The binder, an antibody Fv, covers a surface of a bacterial histidine kinase made up of two helices, a strand and the neighbouring loops. The effects described here are computational: a predicted structure of each complex, rather than an experiment, decides how a design fares.

Target: MNILLVDDEKKFASMLAKRLKLRGIKVDYFFDANTAIQRVENCKNYDVAVLDVKMPGMGGIELRRKLSSIDPRMKFIFLTGHGSKNDYKTGISEASYYLPKPLKINDLIETLYVVAPQNEENKNNF

Starting Fv: VH: EVQLLESGGGLVQPGGSLRLSCAASGFTISSYHMGWVRQAPGKGLEWVSSITGLLGRAYYADSVKGRFTISRDNSKNTLYLQMNSLRAEDTAVYYCAKYLTSYTPDNDEYWGQGTLVTVSS VL: DIQMTQSPSSLSASVGDRVTITCRASQYVFDSLNWYQQKPGKAPKLLIYSATSLESGVPSRFSGSGSGTDFTLTISSLQPEDFATYYCQQDEYPTYTFGQGTKVEIK

Folding the sequences together gives this model.
């Protein structure tokens, strides 16, 4: 499973990427939307994009629209701001989920395996 | 209103078995990480086992691996702990817990009242 | 399993005192550290999650700090209802290991 992580909080993004790598999950991380788009345009395929909703310039919602136009098979998880429980949606959609900060890593891991496209490694975990 | 109601505790001889139940109401257990935590008389909290919400993956403390099995019946909204090969050191109050998760609204942590398991000859 | 070591094991304090309790993890747990309060005969109550975030309904006199392996729970002005046993717990890994507890007693 290959993950695209985009979050303008550099320490959070690098720390989250490290936590995912410790669990055998391949992740590339970026601190802004434009560099992430450029990476995907250069033919890097990702199974799931984990996007911060609130970022300077282009936020996660607009970034999803652009990434979906490049790769319609990509799935999405959004990270939302602390205290935004009323804007929060739970894991009903097979295409995307919303997770609030502060992030519980086990919730993200579970959600990644739920939304990721089926492959032999994902199937064997069931 | 969220409620967790444990049952199935009691007195059992060493080597015996018990099945604990935790009936949940006010939420759907398959949406949450849930687990069992025990506390021996006069001692601290000890995590025993957990089951993940969406995928139902089970994890166990080293002290209970191979003897205890966590499971759930989503149609009854009930969590179980099958305890086999019981030992005196398994004597404790067993709590059921609904853990804090980030993929649902109203994400408070709840614990049951506990059920006492006594393993004694 | 990860070991969680609390210090001190017990302390005596007066109402109004500032109380600090420390917790050390045997492995790096990032910010995945929770604090619980337990009163005799009661189930534990979550106070703080993700090292620093207050659970709903928890008074602001409780605060958490730290990351990685070293964490602190602080009660800025101890109240009569705060005499209890406090536990740290990690949830970075699929196990949910607790510390041994710290009993806060009235002086």
């Amino acid at each position: 499973m290959n993950i695209l992580l985009v979050d303008d909080e550099k320490k959070f993004a690098s720390m989250l990427a490290k936590r995912l790598k410790l669990r055998g999950i391949k992740v590339d991380y970026f601190f802004d939307a434009n560099t992430a788009i450029q990476r995907v345009e250069n033919c890097k395929n990702y199974d799931v994009a984990v996007l911060d909703v609130k970022m300077p310039g282009m936020g996660g919602i607009e970034l999803r629209r652009k990434l979906s136009s490049i790769d319609p098979r990509m799935k999405f998880i959004f990270l939302t701001g602390h205290g935004s429980k009323n804007d929060y949606k739970t894991g009903i959609s097979e295409a995307s989920y919303y997770l609030p900060k502060p992030l519980k890593i086990n919730d993200l891991i579970e959600t990644l395996y739920v939304v990721a496209p089926q492959n032999e490694e994902n199937k064997n975990n069931f | 209103e969220v409620q967790l109601l444990e049952s199935g505790g009691g007195l059992v001889q060493p080597g015996g078995s018990l099945r604990l139940s935790c009936a949940a109401s006010g939420f759907t257990i398959s949406s949450y990480h849930m687990g069992w935590v025990r506390q021996a008389p006069g001692k601290g909290l000890e995590w025993v086992s957990s089951i993940t919400g969406l995928l139902g993956r089970a994890y166990y403390a080293d002290s209970v691996k191979g003897r205890f099995t966590i499971s759930r019946d989503n149609s009854k909204n009930t969590l179980y702990l099958q305890m086999n090969s019981l030992r005196a050191e398994d004597t404790a109050v067993y709590y059921c817990a609904k853990y804090l998760t980030s993929y649902t609204p109203d994400n408070d942590e709840y614990w049951g009242q506990g059920t006492l398991v006594t393993v004694s000859s | 399993d990860i070991q969680m070591t609390q210090s001190p094991s017990s302390l005596s304090a007066s109402v109004g005192d500032r109380v600090t309790i420390t917790c050390r993890a045997s492995q790096y747990v990032f910010d995945s550290l929770n604090w619980y309060q337990q009163k005799p005969g009661k189930a534990p109550k979550l106070l703080i999650y993700s090292a620093t975030s207050l659970e709903s309904g928890v008074p602001s006199r409780f605060s958490g700090s730290g990351s990685g392996t070293d964490f602190t729970l602080t009660i800025s002005s101890l109240q009569p209802e705060d005499f209890a046993t406090y536990y740290c717990q990690q949830d970075e890994y699929p196990t949910y290991t607790f510390g041994q507890g710290t009993k806060v007693e009235i002086k």

Numbering is sequential along each chain. Binder residues are marked VH or VL, and unmarked residues are the target's.

At the start, VL meets the helix bearing Met15, Arg19, Leu22 and Arg23, and the loop holding Pro102 and Lys104. VH lies against Asp107, Glu110 and Val114 on the other helix.

## Design 1: VH 53 and VL 93

VH Gly53, which grazes Glu110, is mutated to Val, and VL Tyr93, at the fringe of Arg23 and Asn106, to Phe. The modelled interface improves, making this the best design so far, and both mutations are carried forward. The backbone of VH Val53 hydrogen-bonds to Glu110 and VH Tyr103 gains bonds to Asp107 and Thr111, while VL Phe93 stays peripheral. Valine may steady its loop, but neither mutation can be credited alone.

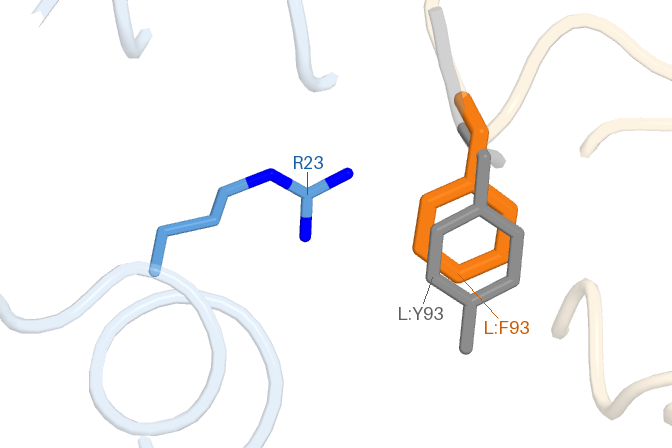
VL Tyr93 to Phe beside Arg23, with the old side chain gray, the new one orange and the target blue. Throughout, dashed lines are the polar contacts of just the one model drawn; the text counts only contacts that most of the models share.

## Design 2: VL 92

VL Glu92, which forms salt bridges with Arg19 and Arg23, becomes Gln. This is predicted to be severely damaging. Glutamine keeps only a hydrogen bond to Arg19. Since the two side chains are alike in size, the missing charge is the likely cause.

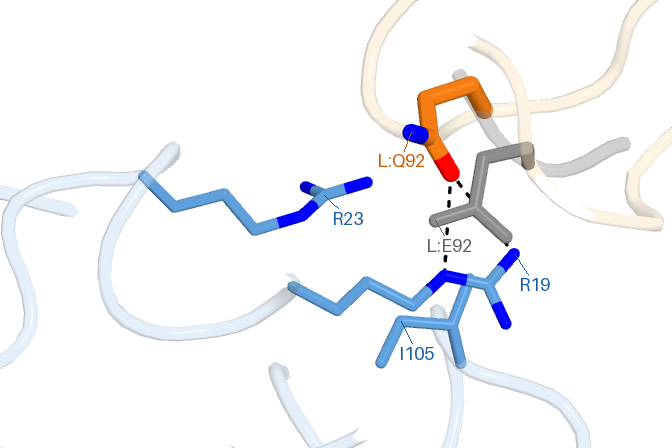
VL Glu92 to Gln, with Arg19, Arg23 and Ile105.

## Design 3: VL 92

The same arginine-bridging residue is mutated again, VL Glu92 to Tyr. The design is predicted to bind worse. Tyrosine packs against Arg19, Leu22, Arg23 and Ile105 and makes hydrogen bonds involving the backbone, but this broader contact apparently cannot replace the salt bridges.

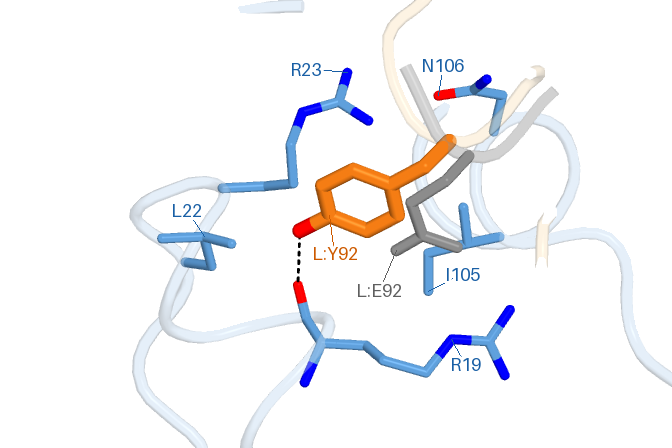
VL Glu92 to Tyr, with Arg19, Leu22, Arg23, Ile105 and Asn106.

## Design 4: VH 100

VH Leu100 rests against Lys104 and is changed to Phe. The mutation is predicted to be tolerated, with no clear gain, so leucine stays. The ring lies on the same lysine, suggesting that either hydrophobic side chain can cover its aliphatic stem.

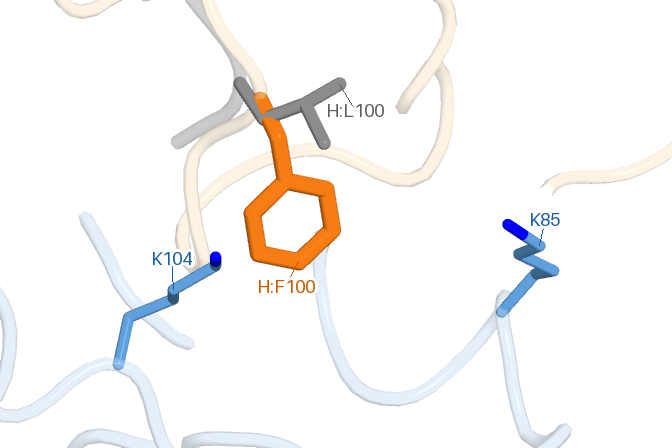
VH Leu100 to Phe, with Lys85 and Lys104.

## Design 5: VH 54 and VH 59

Two mutations come together: VH Leu54 to Phe, where leucine packs against Tyr97, Glu110, Thr111 and Val114, and VH Tyr59 to Val, where tyrosine touches Phe126. The modelled interface deteriorates. Phenylalanine keeps these contacts except Thr111, while valine has no lasting partner. A poorer fit at the first site or lost aromatic packing at the second could be responsible.

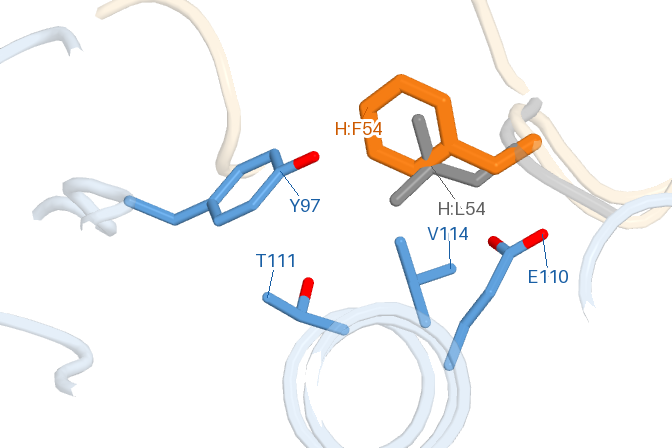
VH Leu54 to Phe, with Tyr97, Glu110, Thr111 and Val114.

## Design 6: VH 108

VH Asp108, which has no stable contact with the target, becomes Ala. The prediction is essentially unchanged, and the mutation is not kept. Alanine makes no stable contact either, so the charge here seems to matter little.

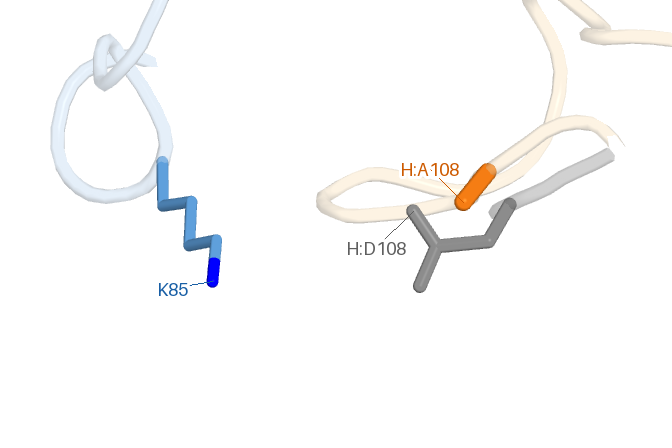
VH Asp108 to Ala, with Lys85.

## Design 7: VL 28 and VL 30

VL Tyr28 to Arg and VL Phe30 to Leu replace two rings, the first lying on Met15 and the second on Met15, Arg19 and Leu22. Predicted binding is much worse. Arginine only brushes Met15, and leucine no longer reaches Leu22. Thinner cover of this hydrophobic patch is a plausible cause, though the two effects cannot be separated.

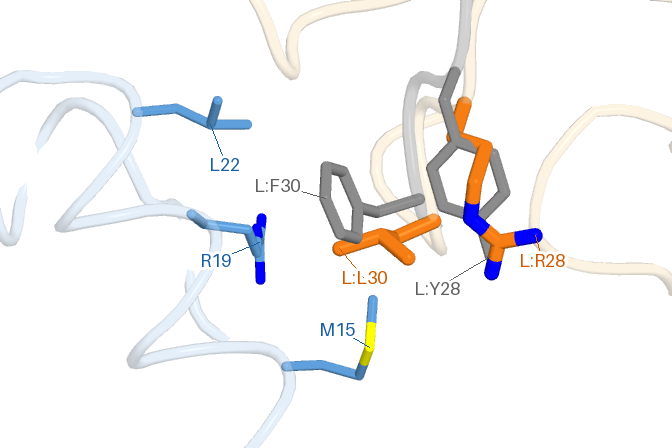
VL Tyr28 to Arg and VL Phe30 to Leu, with Met15, Arg19 and Leu22.

## Design 8: VH 52 and VH 105

VH Thr52, hydrogen-bonded to Glu110, is mutated to Ile, and VH Pro105, packed against Tyr88, to Glu. The pair is predicted to be damaging. Isoleucine touches Glu110 but has no hydroxyl to offer it, and the new glutamate finds no steady partner. Either loss may contribute, as may a looser loop without proline.

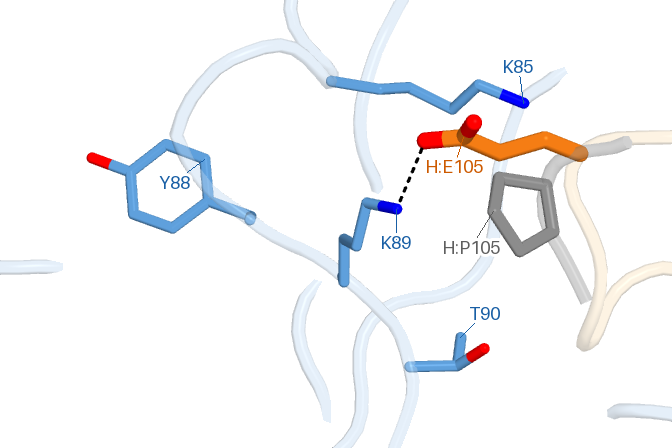
VH Pro105 to Glu, with Lys85, Tyr88, Lys89 and Thr90.

## Design 9: VL 94

VL Pro94, in slight contact with Asn106, becomes Tyr. The mutation is predicted to be advantageous and joins the best design so far. Tyrosine packs against Asn106, probably covering surface that the compact proline leaves open.

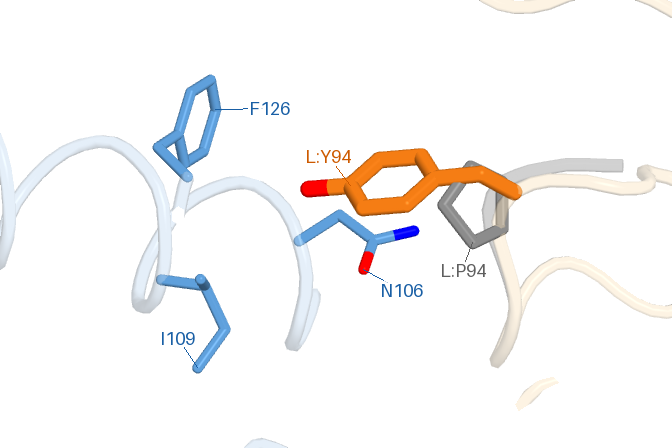
VL Pro94 to Tyr, with Asn106, Ile109 and Phe126.

## Design 10: VH 54 and VL 92

VH Leu54, now against Tyr97, Glu110 and Val114, is changed to Ile, and the arginine-bridging VL Glu92 to Asp. The modelled interface deteriorates sharply. Isoleucine loses Tyr97, while aspartate keeps both salt bridges. The contacts hardly explain so large a drop; the shorter acid may strain to reach, or the branched isoleucine may fit poorly.

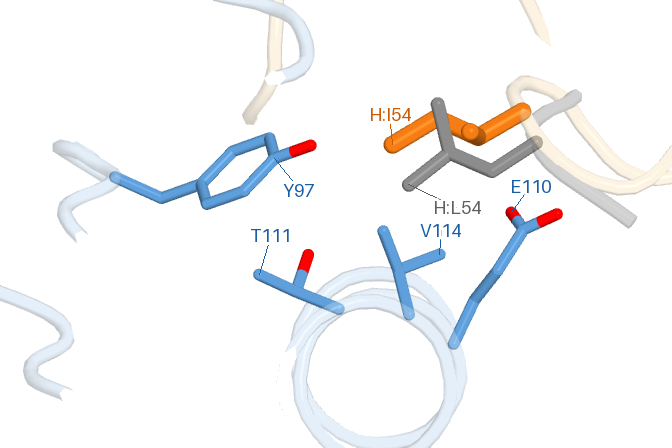
VH Leu54 to Ile, with Tyr97, Glu110, Thr111 and Val114.

## Design 11: VL 30 and VL 93

VL Phe30 to Tyr adds a hydroxyl to the ring on Met15, Arg19 and Leu22, while VL Phe93 to Lys alters a residue that skims Arg23 and Asn106. This design is predicted to bind far worse. Tyrosine loses Leu22, as leucine did here, and lysine remains marginal. The hydroxyl may suit the patch poorly, or the positive charge may be unwelcome near Arg23.

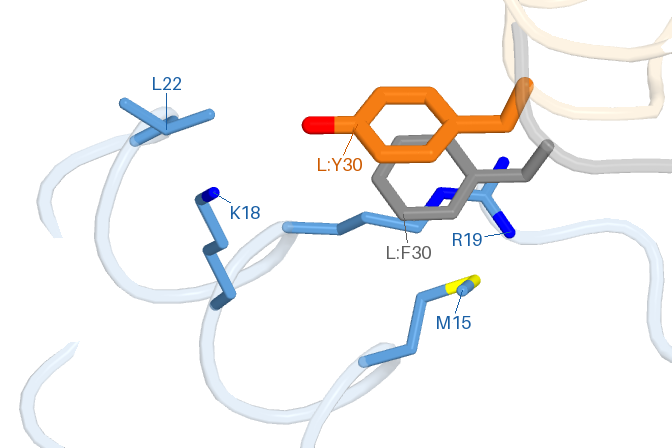
VL Phe30 to Tyr, with Met15, Lys18, Arg19 and Leu22.

## Design 12: VL 96

VL Tyr96, which hydrogen-bonds to Asn106, is mutated to Trp. The prediction worsens. Tryptophan scarcely reaches Asn106, and the bond from VH Val53 to Glu110 also disappears. The position of the tyrosine hydroxyl seems to matter more than ring size.

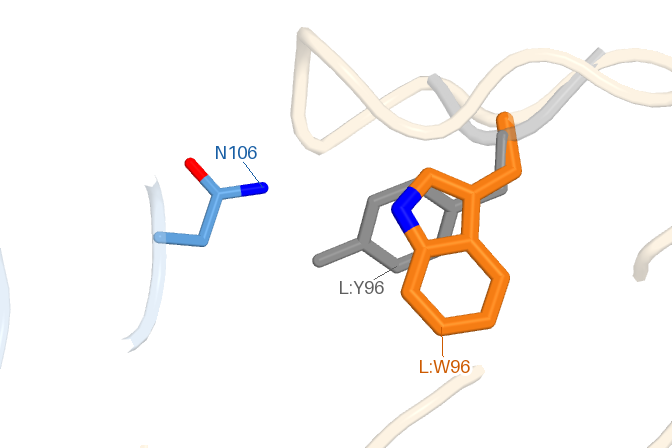
VL Tyr96 to Trp, with Asn106.

## Design 13: VL 32

VL Ser32, hydrogen-bonded to Arg19, becomes Tyr. A large loss in predicted binding follows. The ring gives up Arg19, packs against Lys104 and Ile105, and bonds to the backbone of Leu103 and Ile105. VH contacts rearrange too, suggesting that its bulk disturbs the wider fit.

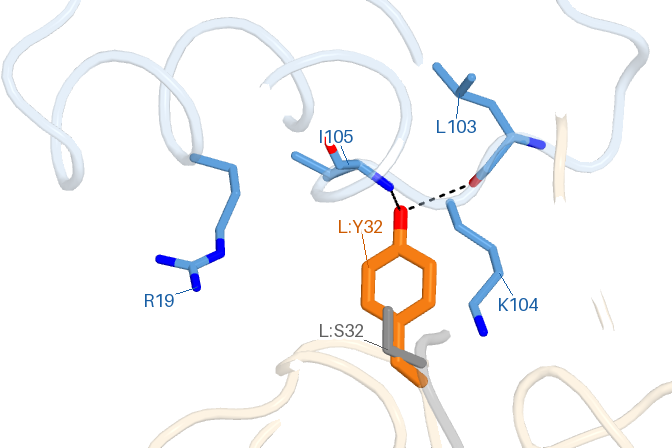
VL Ser32 to Tyr, with Arg19, Leu103, Lys104 and Ile105.

## Design 14: VH 101

VH Thr101, which lightly touches Asp107, is changed to the similarly shaped Val. The mutation is predicted to be highly damaging. Valine touches Asp107 just as lightly, so the contacts offer no explanation. The hydroxyl may support the loop or suit the nearby acid.

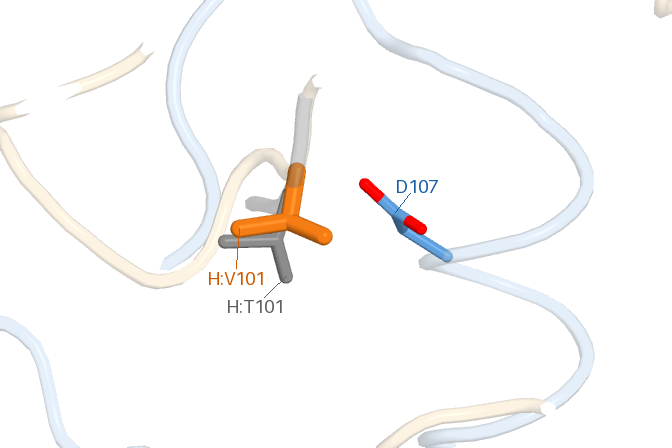
VH Thr101 to Val, with Asp107.

## Design 15: VL 92

VL Glu92 to Tyr again replaces the partner of Arg19 and Arg23, now in a design carrying VL Tyr94. The modelled interface deteriorates greatly. Tyrosine packs against Arg23 and Ile105, but the binder shifts on the target and VL Ser32 loses Arg19. The salt bridges may help hold the Fv in position.

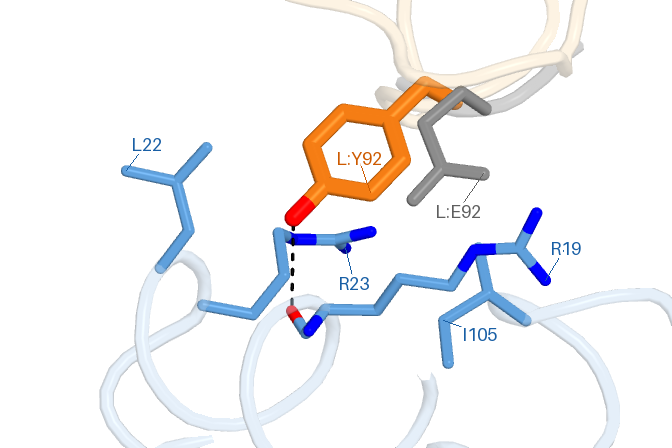
VL Glu92 to Tyr, with Arg19, Leu22, Arg23 and Ile105.

## Design 16: VL 53

VL Ser53, at the edge of Pro102, is mutated to Tyr. The design is predicted to bind better, and the mutation is kept. Tyrosine joins VL Tyr49 and VL Ser50 against Pro102, and VH Leu54 regains Thr111. Aromatic rings pack well on proline, which probably explains the gain.

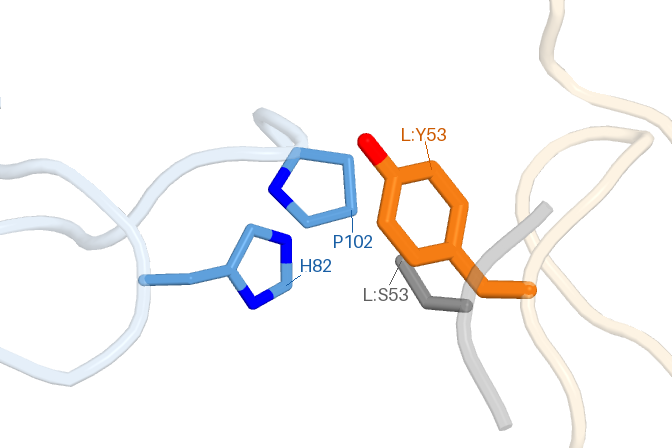
VL Ser53 to Tyr, with His82 and Pro102.

## What the surface asks of a binder

The best design overall carries VH Gly53 to Val, VL Ser53 to Tyr, VL Tyr93 to Phe and VL Pro94 to Tyr. It is predicted to bind far better than the starting Fv, with a confidently modelled interface.

Final Fv: VH: EVQLLESGGGLVQPGGSLRLSCAASGFTISSYHMGWVRQAPGKGLEWVSSITVLLGRAYYADSVKGRFTISRDNSKNTLYLQMNSLRAEDTAVYYCAKYLTSYTPDNDEYWGQGTLVTVSS VL: DIQMTQSPSSLSASVGDRVTITCRASQYVFDSLNWYQQKPGKAPKLLIYSATYLESGVPSRFSGSGSGTDFTLTISSLQPEDFATYYCQQDEFYTYTFGQGTKVEIK

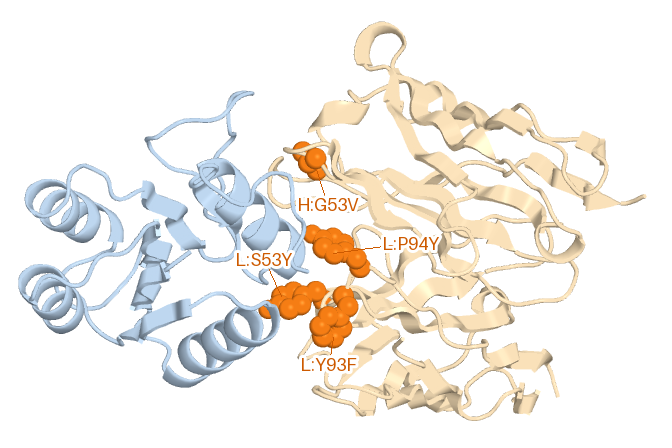
The final complex, with the target pale blue, the binder pale orange and the mutated side chains as orange spheres.

The predictions favor glutamate at VL 92 facing Arg19 and Arg23, a small serine at VL 32, tyrosine at VL 96 to bond with Asn106, and threonine at VH 101. VL Asp91, paired with Lys104, and VH Ser102 and VH Tyr103, around Asp107, also carry the interface, though they are never varied. Paired mutations suggest, less firmly, keeping the rings of VL Tyr28 and VL Phe30 over Met15, and VH Thr52, VH Val53 and VH Leu54 beside Glu110.

The clearest predicted gains come from tyrosines at VL 53 and VL 94, which turn glancing contacts with Pro102 and Asn106 into packing. VH 100 and VH 108 allow some latitude. The models disfavor removing the charge opposite the arginines, or trading an established salt bridge or hydrogen bond for bulk, even when the larger residue touches more of the target.